# Side chains at the interface of a minibinder and an SRPBCC protein

We begin with a helical minibinder of 68 residues, which lays its third helix against a bacterial SRPBCC domain-containing protein.

Here is the target: MSAEANALRLARTVAATPEQVFEAWTSSGMMERWKHPDPSAGVEVDVDLRVGGRYSIRLEVDDGHVTAHGAYREIDPPCRLVYTWCWREPHPMRAETLVTVEFVPAEEGTEIRLSHEGLPTPEDKEGHEEGWKTCLERLVDLVSER

And here is the starting design: MTKEEVVEKLRKKVKKIEGFSEKEKEEILEEFKRKVAKSEDPTRRYYYILFDMNGYKARGRERLRARQ

Predicted structure:
Amino acid sequence: MSAEANALRLARTVAATPEQVFEAWTSSGMMERWKHPDPSAGVEVDVDLRVGGRYSIRLEVDDGHVTAHGAYREIDPPCRLVYTWCWREPHPMRAETLVTVEFVPAEEGTEIRLSHEGLPTPEDKEGHEEGWKTCLERLVDLVSER
Amino acid sequence: MTKEEVVEKLRKKVKKIEGFSEKEKEEILEEFKRKVAKSEDPTRRYYYILFDMNGYKARGRERLRARQ
């Protein structure tokens, strides 16, 4: 099966500078504010922001927690990040996937260009697309309030 | 889990969501049921639906705050 068949691509323009958006994407304190649809739900983020450094995002859900984690492959502030994305049990996805995000200057701020590759099934693609869209709405609200 | 088991778990969880009418909760459950029905791996689909559930829980709490 082709990784292209399940690759996910999103774009969103936000009223913030590339530096502000990059910080929102790499600061644990900022990520804890936008990496879920529920601002009152527990989110615990650990980040070692260097190539080969690891991150984890522990998300409170109704049946406990799910944790995303991975390693940074490329870090090019303020314009680009590439990092792996995995889930720990009990989340059932067993693949190591790859996120590429670019922060491109735009007339009204920054265009966020995100791709998420290596998703093993159409269900993984659909679920991650819904998750990213929901979180991006939170991010827009967070950075536009400044 | 089977599709039926997933739907029953989701029904119980949707019932607990605050800030929505019973009709609105029925609509939320029907959305989740359609996603489960299309799935070839209902256990996997369930974990993605839990993330959606957090969104509804947050919106419900916001609605309750707005009414006070």
């Amino acid at each position: 099966m082709s990784a292209e068949a399940n690759a996910l691509r999103l774009a969103r323009t936000v009223a913030a500078t590339p530096e502000q958006v990059f910080e929102a994407w790499t600061s644990s304190g900022m990520m804890e504010r936008w990496k879920h649809p529920d601002p009152s739900a527990g989110v615990e983020v650990d980040v070692d922001l260097r190539v080969g450094g690891r991150y984890s995002i522990r998300l409170e859900v109704d049946d406990g927690h799910v944790t995303a984690h991975g390693a940074y492959r490329e870090i090019d502030p303020p314009c680009r990040l590439v990092y792996t994305w995995c889930w720990r049990e009990p989340h059932p996805m067993r693949a190591e996937t790859l996120v590429t995000v670019e922060f491109v200057p735009a007339e009204e701020g920054t265009e966020i260009r995100l791709s998420h590759e290596g998703l093993p099934t159409p269900e993984d693609k659909e679920g991650h697309e819904e998750g990213w869209k929901t979180c991006l709405e939170r991010l827009v609200d967070l950075v536009s309030e400044r | 889990m089977t599709k039926e088991e997933v739907v029953e778990k989701l029904r119980k969880k949707v019932k607990k969501i605050e800030g929505f009418s019973e009709k609105e909760k029925e609509e939320i459950l029907e959305e989740f049921k359609r996603k489960v029905a299309k799935s070839e791996d209902p256990t996997r689909r369930y974990y993605y639906i839990l993330f959606d559930m957090n969104g509804y829980k947050a919106r419900g709490r916001e609605r309750l705050r707005a009414r006070q």

Along that third helix, the binder's Tyr47, Tyr48 and Phe51 rest against target residues that include Pro92, His91 and Leu59, respectively. Around them the target is acidic. The binder's Arg44 and Arg45 reach a target helix bearing Asp124 and Glu126, while its Arg61 pairs with target Asp38. The target loop carrying Asp62 and Asp63 meets the binder's Lys57 and, from the first helix, Lys9 and Lys13.

The structures we will discuss are computed, as is the direction of every change in binding, and none of it has been checked by measurement. Each design is made from the current lead, the best design so far, and compared with it.

## The acidic loop

We start with K13F, and the modelled interface improves greatly. The binder's Lys13 forms salt bridges with target Asp62 and Asp63; phenylalanine gives these up and lies against both residues. Elsewhere, binder Tyr46 settles against target Asp63, although salt bridges to target Glu130 disappear. We can infer that covering this loop is worth more here than pairing with its charges, perhaps because water competes with exposed salt bridges. This design becomes the current lead.

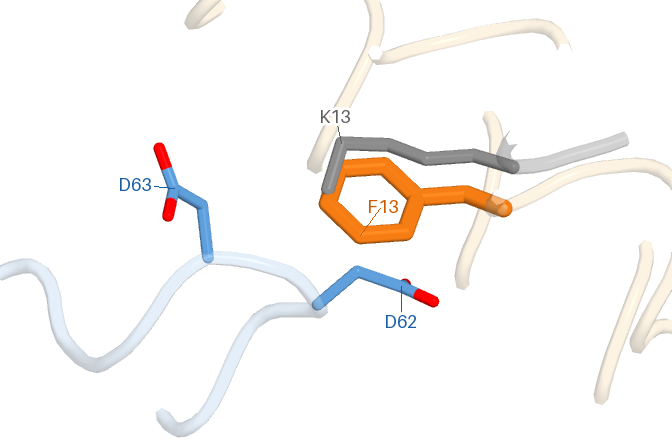
K13F beside target Asp62 and Asp63, with the old side chain in gray, the new one in orange and target residues in blue. Only one of the repeated predictions is pictured each time, with dashes for its possible hydrogen bonds; some don't hold up in repeat predictions, and the text doesn't count them.

Our next swap, K57Q, is predicted to be harmful. The binder's salt bridge from Lys57 to target Asp62 goes, and glutamine only grazes target Asp38. Binder Phe13 and Tyr46 also lose their hold on target Asp63. So the same loop does seem to reward a positive charge from this position, and we keep the lysine.

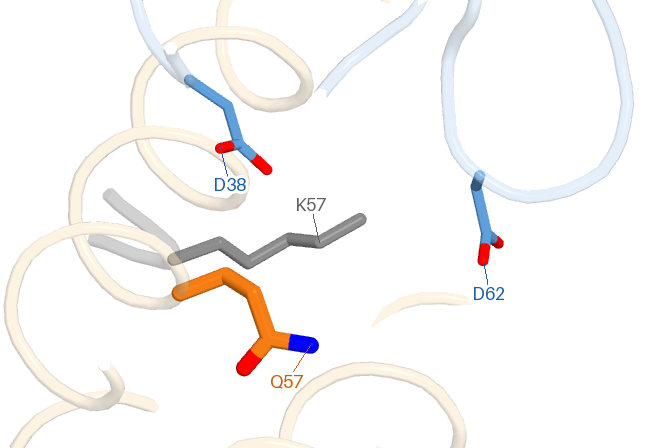
K57Q with target Asp38 and Asp62.

## The target helix and its surroundings

With Y48K, the modelled interface deteriorates sharply. The binder's Tyr48 nestles among target His91, Asp124, Gly127 and His128, and hydrogen bonds to Asp124. Lysine keeps the Gly127 contact and turns to target Glu130 for a salt bridge. A thin, flexible chain apparently cannot replace a broad ring with a polar tip, even when it finds an opposite charge. Tyrosine stays.

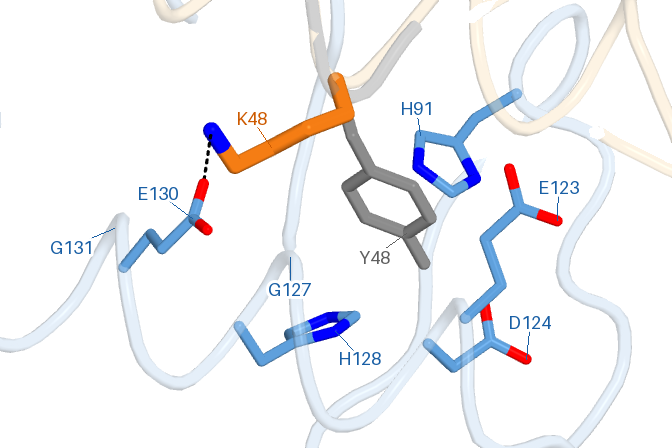
Y48K among target residues including His91, Asp124, Gly127, His128 and Glu130.

Now take R44K+M53I, which is superior by the score. At binder position 44, lysine does what arginine did, touching target Pro92 and pairing with Asp124. At position 53, isoleucine merely brushes target Asp62, as methionine did. The visible shift is at binder Phe51, which leaves target Gly131 and Cys135 and gains Val61, Val66 and Trp87. That hydrophobic seat may explain the gain, but we cannot credit either swap alone. Both enter the current lead.

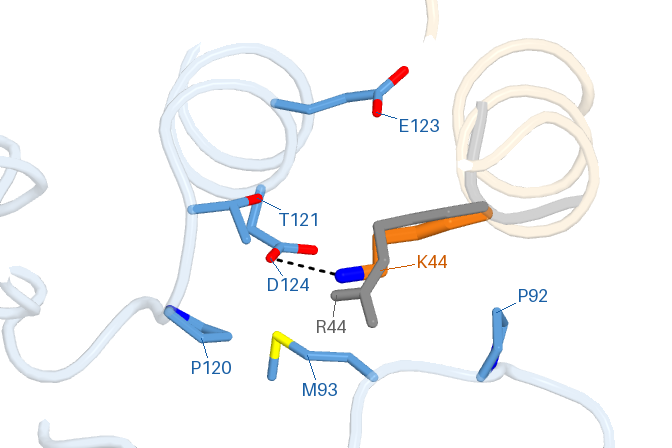
R44K with nearby target residues, including Pro92, Glu123 and Asp124.

D52E leaves the modelled interface about as good as before. The binder's Asp52 hardly reaches target Glu130, while the longer glutamate rests against it. Any benefit from contact may be offset by bringing like charges together. We stay with aspartate.

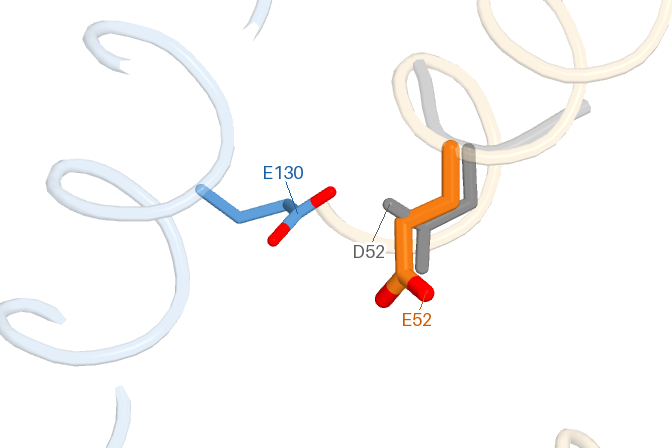
D52E next to target Glu130.

What about E62Q? It is predicted to be harmless, with no real gain. Neither side chain at binder position 62 makes lasting contact with the target, so there is probably little for the swap to alter. The current lead stands.

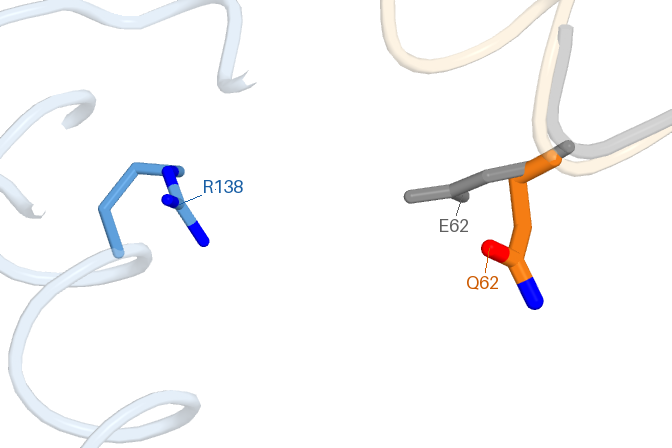
E62Q with target Arg138.

R45Q comes out roughly level by the score. The binder's Arg45 forms salt bridges with target Glu123 and Glu126, whereas glutamine stays against Glu123 and hydrogen bonds to it. A neutral polar partner seems sufficient here, in contrast to the same replacement residue at binder position 57. The swap is not carried forward.

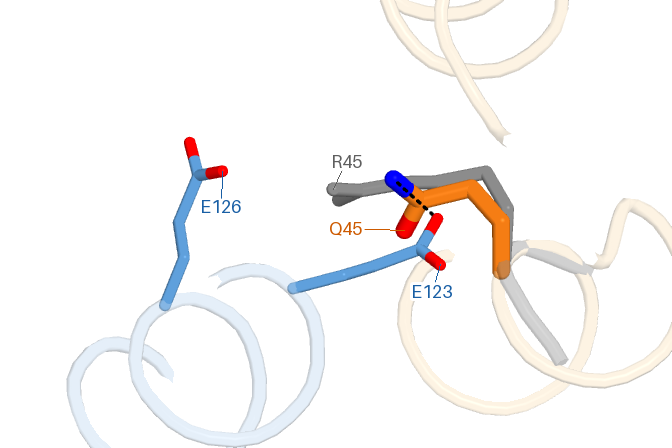
R45Q facing target Glu123 and Glu126.

## The middle of the interface

L50F is predicted to be very harmful. The binder's Leu50 sits against target Val61, and phenylalanine extends that contact to Asp62 and Asp63. But notice its neighbors: binder Phe13 and Tyr46 lose their packing with target Asp63, and binder Phe51 loses target Val61. The larger ring probably crowds out side chains that were already well placed. We retain leucine.

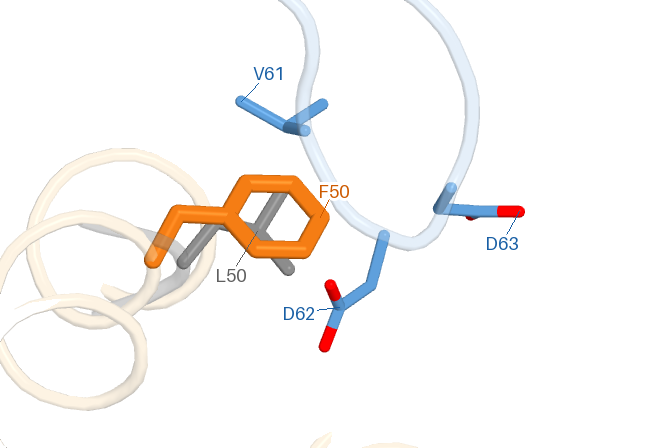
L50F beside target Val61, Asp62 and Asp63.

The design with Y48N is inferior by the score. Asparagine only skims target Glu123 and Gly127, giving up the tyrosine's contacts with target His91 and His128 and its hydrogen bond to Asp124. Asparagine can form hydrogen bonds too, but it seems too short to fill this site. Taken with the lysine result, this suggests that the ring's reach and shape matter, and Tyr48 remains in the binder.

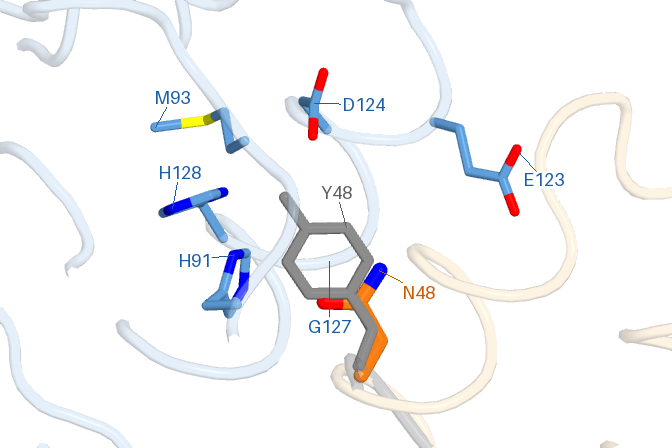
Y48N among target residues including His91, Glu123, Asp124, Gly127 and His128.

## The loop around target Asp38 and the neighboring surfaces

When we make A58F, the modelled interface improves. The binder's small Ala58 touches target Asp38, and phenylalanine reaches on to target Pro39 and Arg138 as well. A proline ring and an arginine side chain both offer surfaces that suit an aromatic group. That probably outweighs the contacts lost between binder Asn54 and target Asp38. The current lead now includes Phe58.

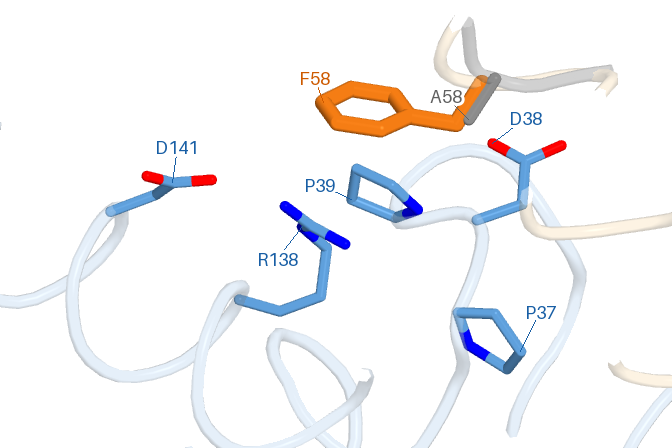
A58F with target Pro37, Asp38, Pro39, Arg138 and Asp141.

The pair F13Y+Y48L is far inferior by the score. At binder position 13, tyrosine keeps target Asp62 but loses Asp63. At position 48, leucine touches target Glu123 and Gly127, abandoning His91, Asp124 and His128. The earlier swaps make the loss of the binder's Tyr48 a reasonable suspect, though this design cannot separate the two effects. We take neither.

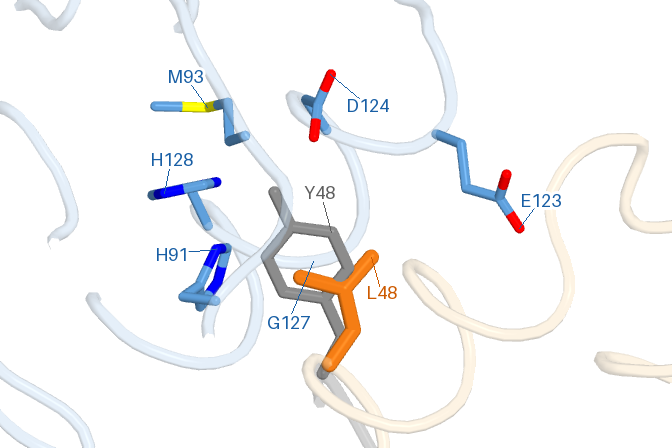
Y48L among target residues including His91, Glu123, Asp124, Gly127 and His128.

Next comes N54A, and the modelled interface deteriorates. The binder's Asn54 lies against target His36 and Pro37, while alanine reaches only Pro37. Farther along the helix, binder Phe58 loses its contact with target Asp38, and binder Arg61 loses its salt bridge there. Asparagine may help seat this whole stretch against the loop, and it stays.

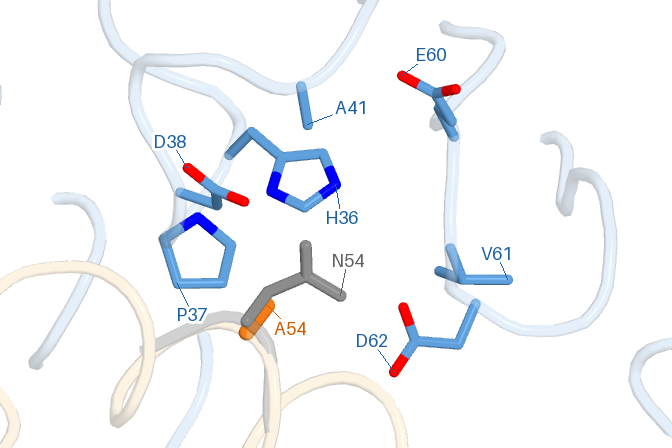
N54A with surrounding target residues, including His36, Pro37 and Asp38.

## The flanks of the binding helix

For I53N, the predicted harm is large. The binder's Ile53 has only a glancing contact with target Asp62, and asparagine has no persistent one, so direct contacts do not explain the size of the effect. Elsewhere, binder Phe13 and Tyr46 lose packing against target Asp63. Methionine and isoleucine are both hydrophobic and suit a helix better than asparagine, so this position may support the binder's own fold. We keep isoleucine.

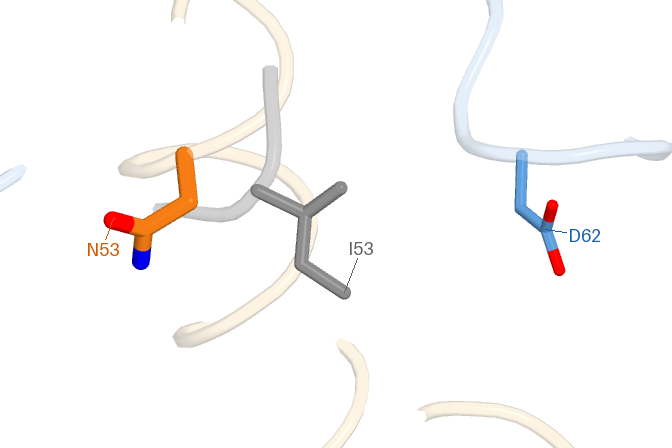
I53N near target Asp62.

Under Y46I+R61F, the modelled interface deteriorates markedly. The binder's Tyr46 lies against target Asp63 and hydrogen bonds to it, whereas isoleucine finds no stable partner. Binder Arg61 has a salt bridge to target Asp38 and a hydrogen bond to Ser40, which phenylalanine trades for contact with target Pro39. Both swaps remove polar interactions, and either or both could be responsible. The current lead is unchanged.

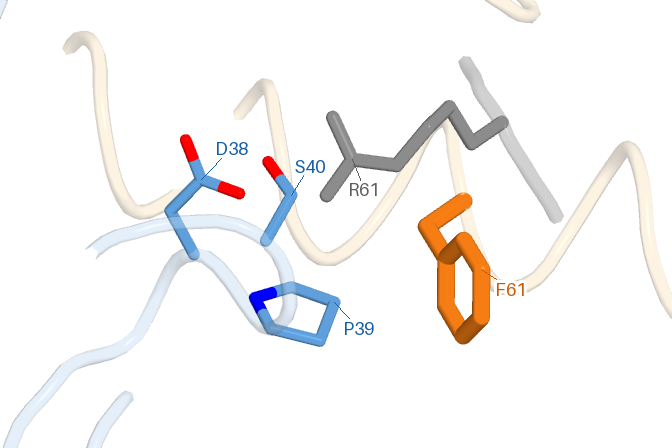
R61F beside target Asp38, Pro39 and Ser40.

## Where the first helix meets the target

F13W is predicted to be about neutral. Tryptophan covers target Asp62 and Asp63 just as the binder's Phe13 does. There seems to be room for a larger ring, but no further partner for it to reach, and we stay with phenylalanine.

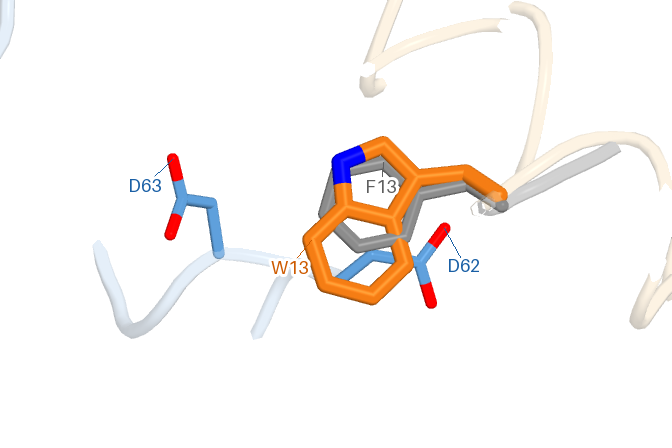
F13W against target Asp62 and Asp63.

With F13P+T43I, the design is greatly inferior by the score. In the current lead, binder Phe13 covers target Asp62 and Asp63, and binder Thr43 just reaches target Pro92. The variant cannot be placed reliably on the target, so we have no new contacts to interpret. Proline removes the aromatic ring and may disrupt the first helix, but its effect is not isolated from that of isoleucine. Neither swap is kept.

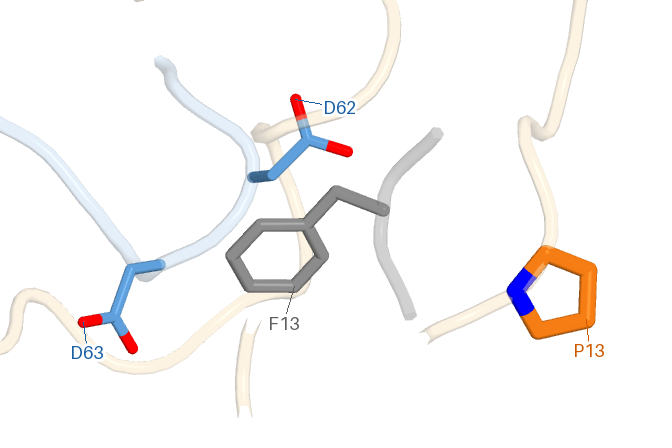
F13P near target Asp62 and Asp63, with the variant laid onto the earlier design's pose.

## The whole interface

The best design overall carries K13F+R44K+M53I+A58F. It is far superior to the start by the score, and its interface is predicted with confidence.

Here is its sequence: MTKEEVVEKLRKFVKKIEGFSEKEKEEILEEFKRKVAKSEDPTKRYYYILFDINGYKFRGRERLRARQ

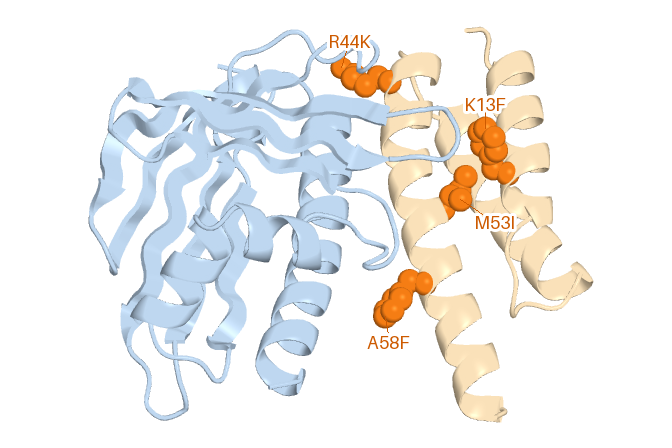
The whole final complex, with the target in pale blue, the binder in pale orange and the side chains that differ from the start as orange spheres.

So what does this target want from a binder? The predictions favor a closely fitted aromatic center on the third helix. That means tyrosine at binder position 48, reaching target His91, Asp124 and His128, and leucine at position 50. Beside them, binder Tyr47 and Phe51 cover largely hydrophobic surface, although neither was varied. Toward the edges, the predictions favor phenylalanine or tryptophan at binder position 13, over the acidic loop, and phenylalanine at 58, against target Pro39 and Arg138.

They also favor keeping the binder's polar supports: Lys57 for target Asp62, Asn54 for target His36 and Pro37, and Tyr46 and Arg61, which were tested only together. Binder position 44 pairs with target Asp124 as either lysine or arginine, and position 53 appears to need a hydrophobic side chain. Binder positions 45, 52 and 62 tolerate the polar swaps tried.

What the predictions argue against is replacing the binder's tyrosine at 48, crowding position 50 with a ring, putting a small polar residue at 53 and, probably, placing proline in the first helix. Acidic as this target is, a salt bridge is expected to be a poor trade for a ring that already fits.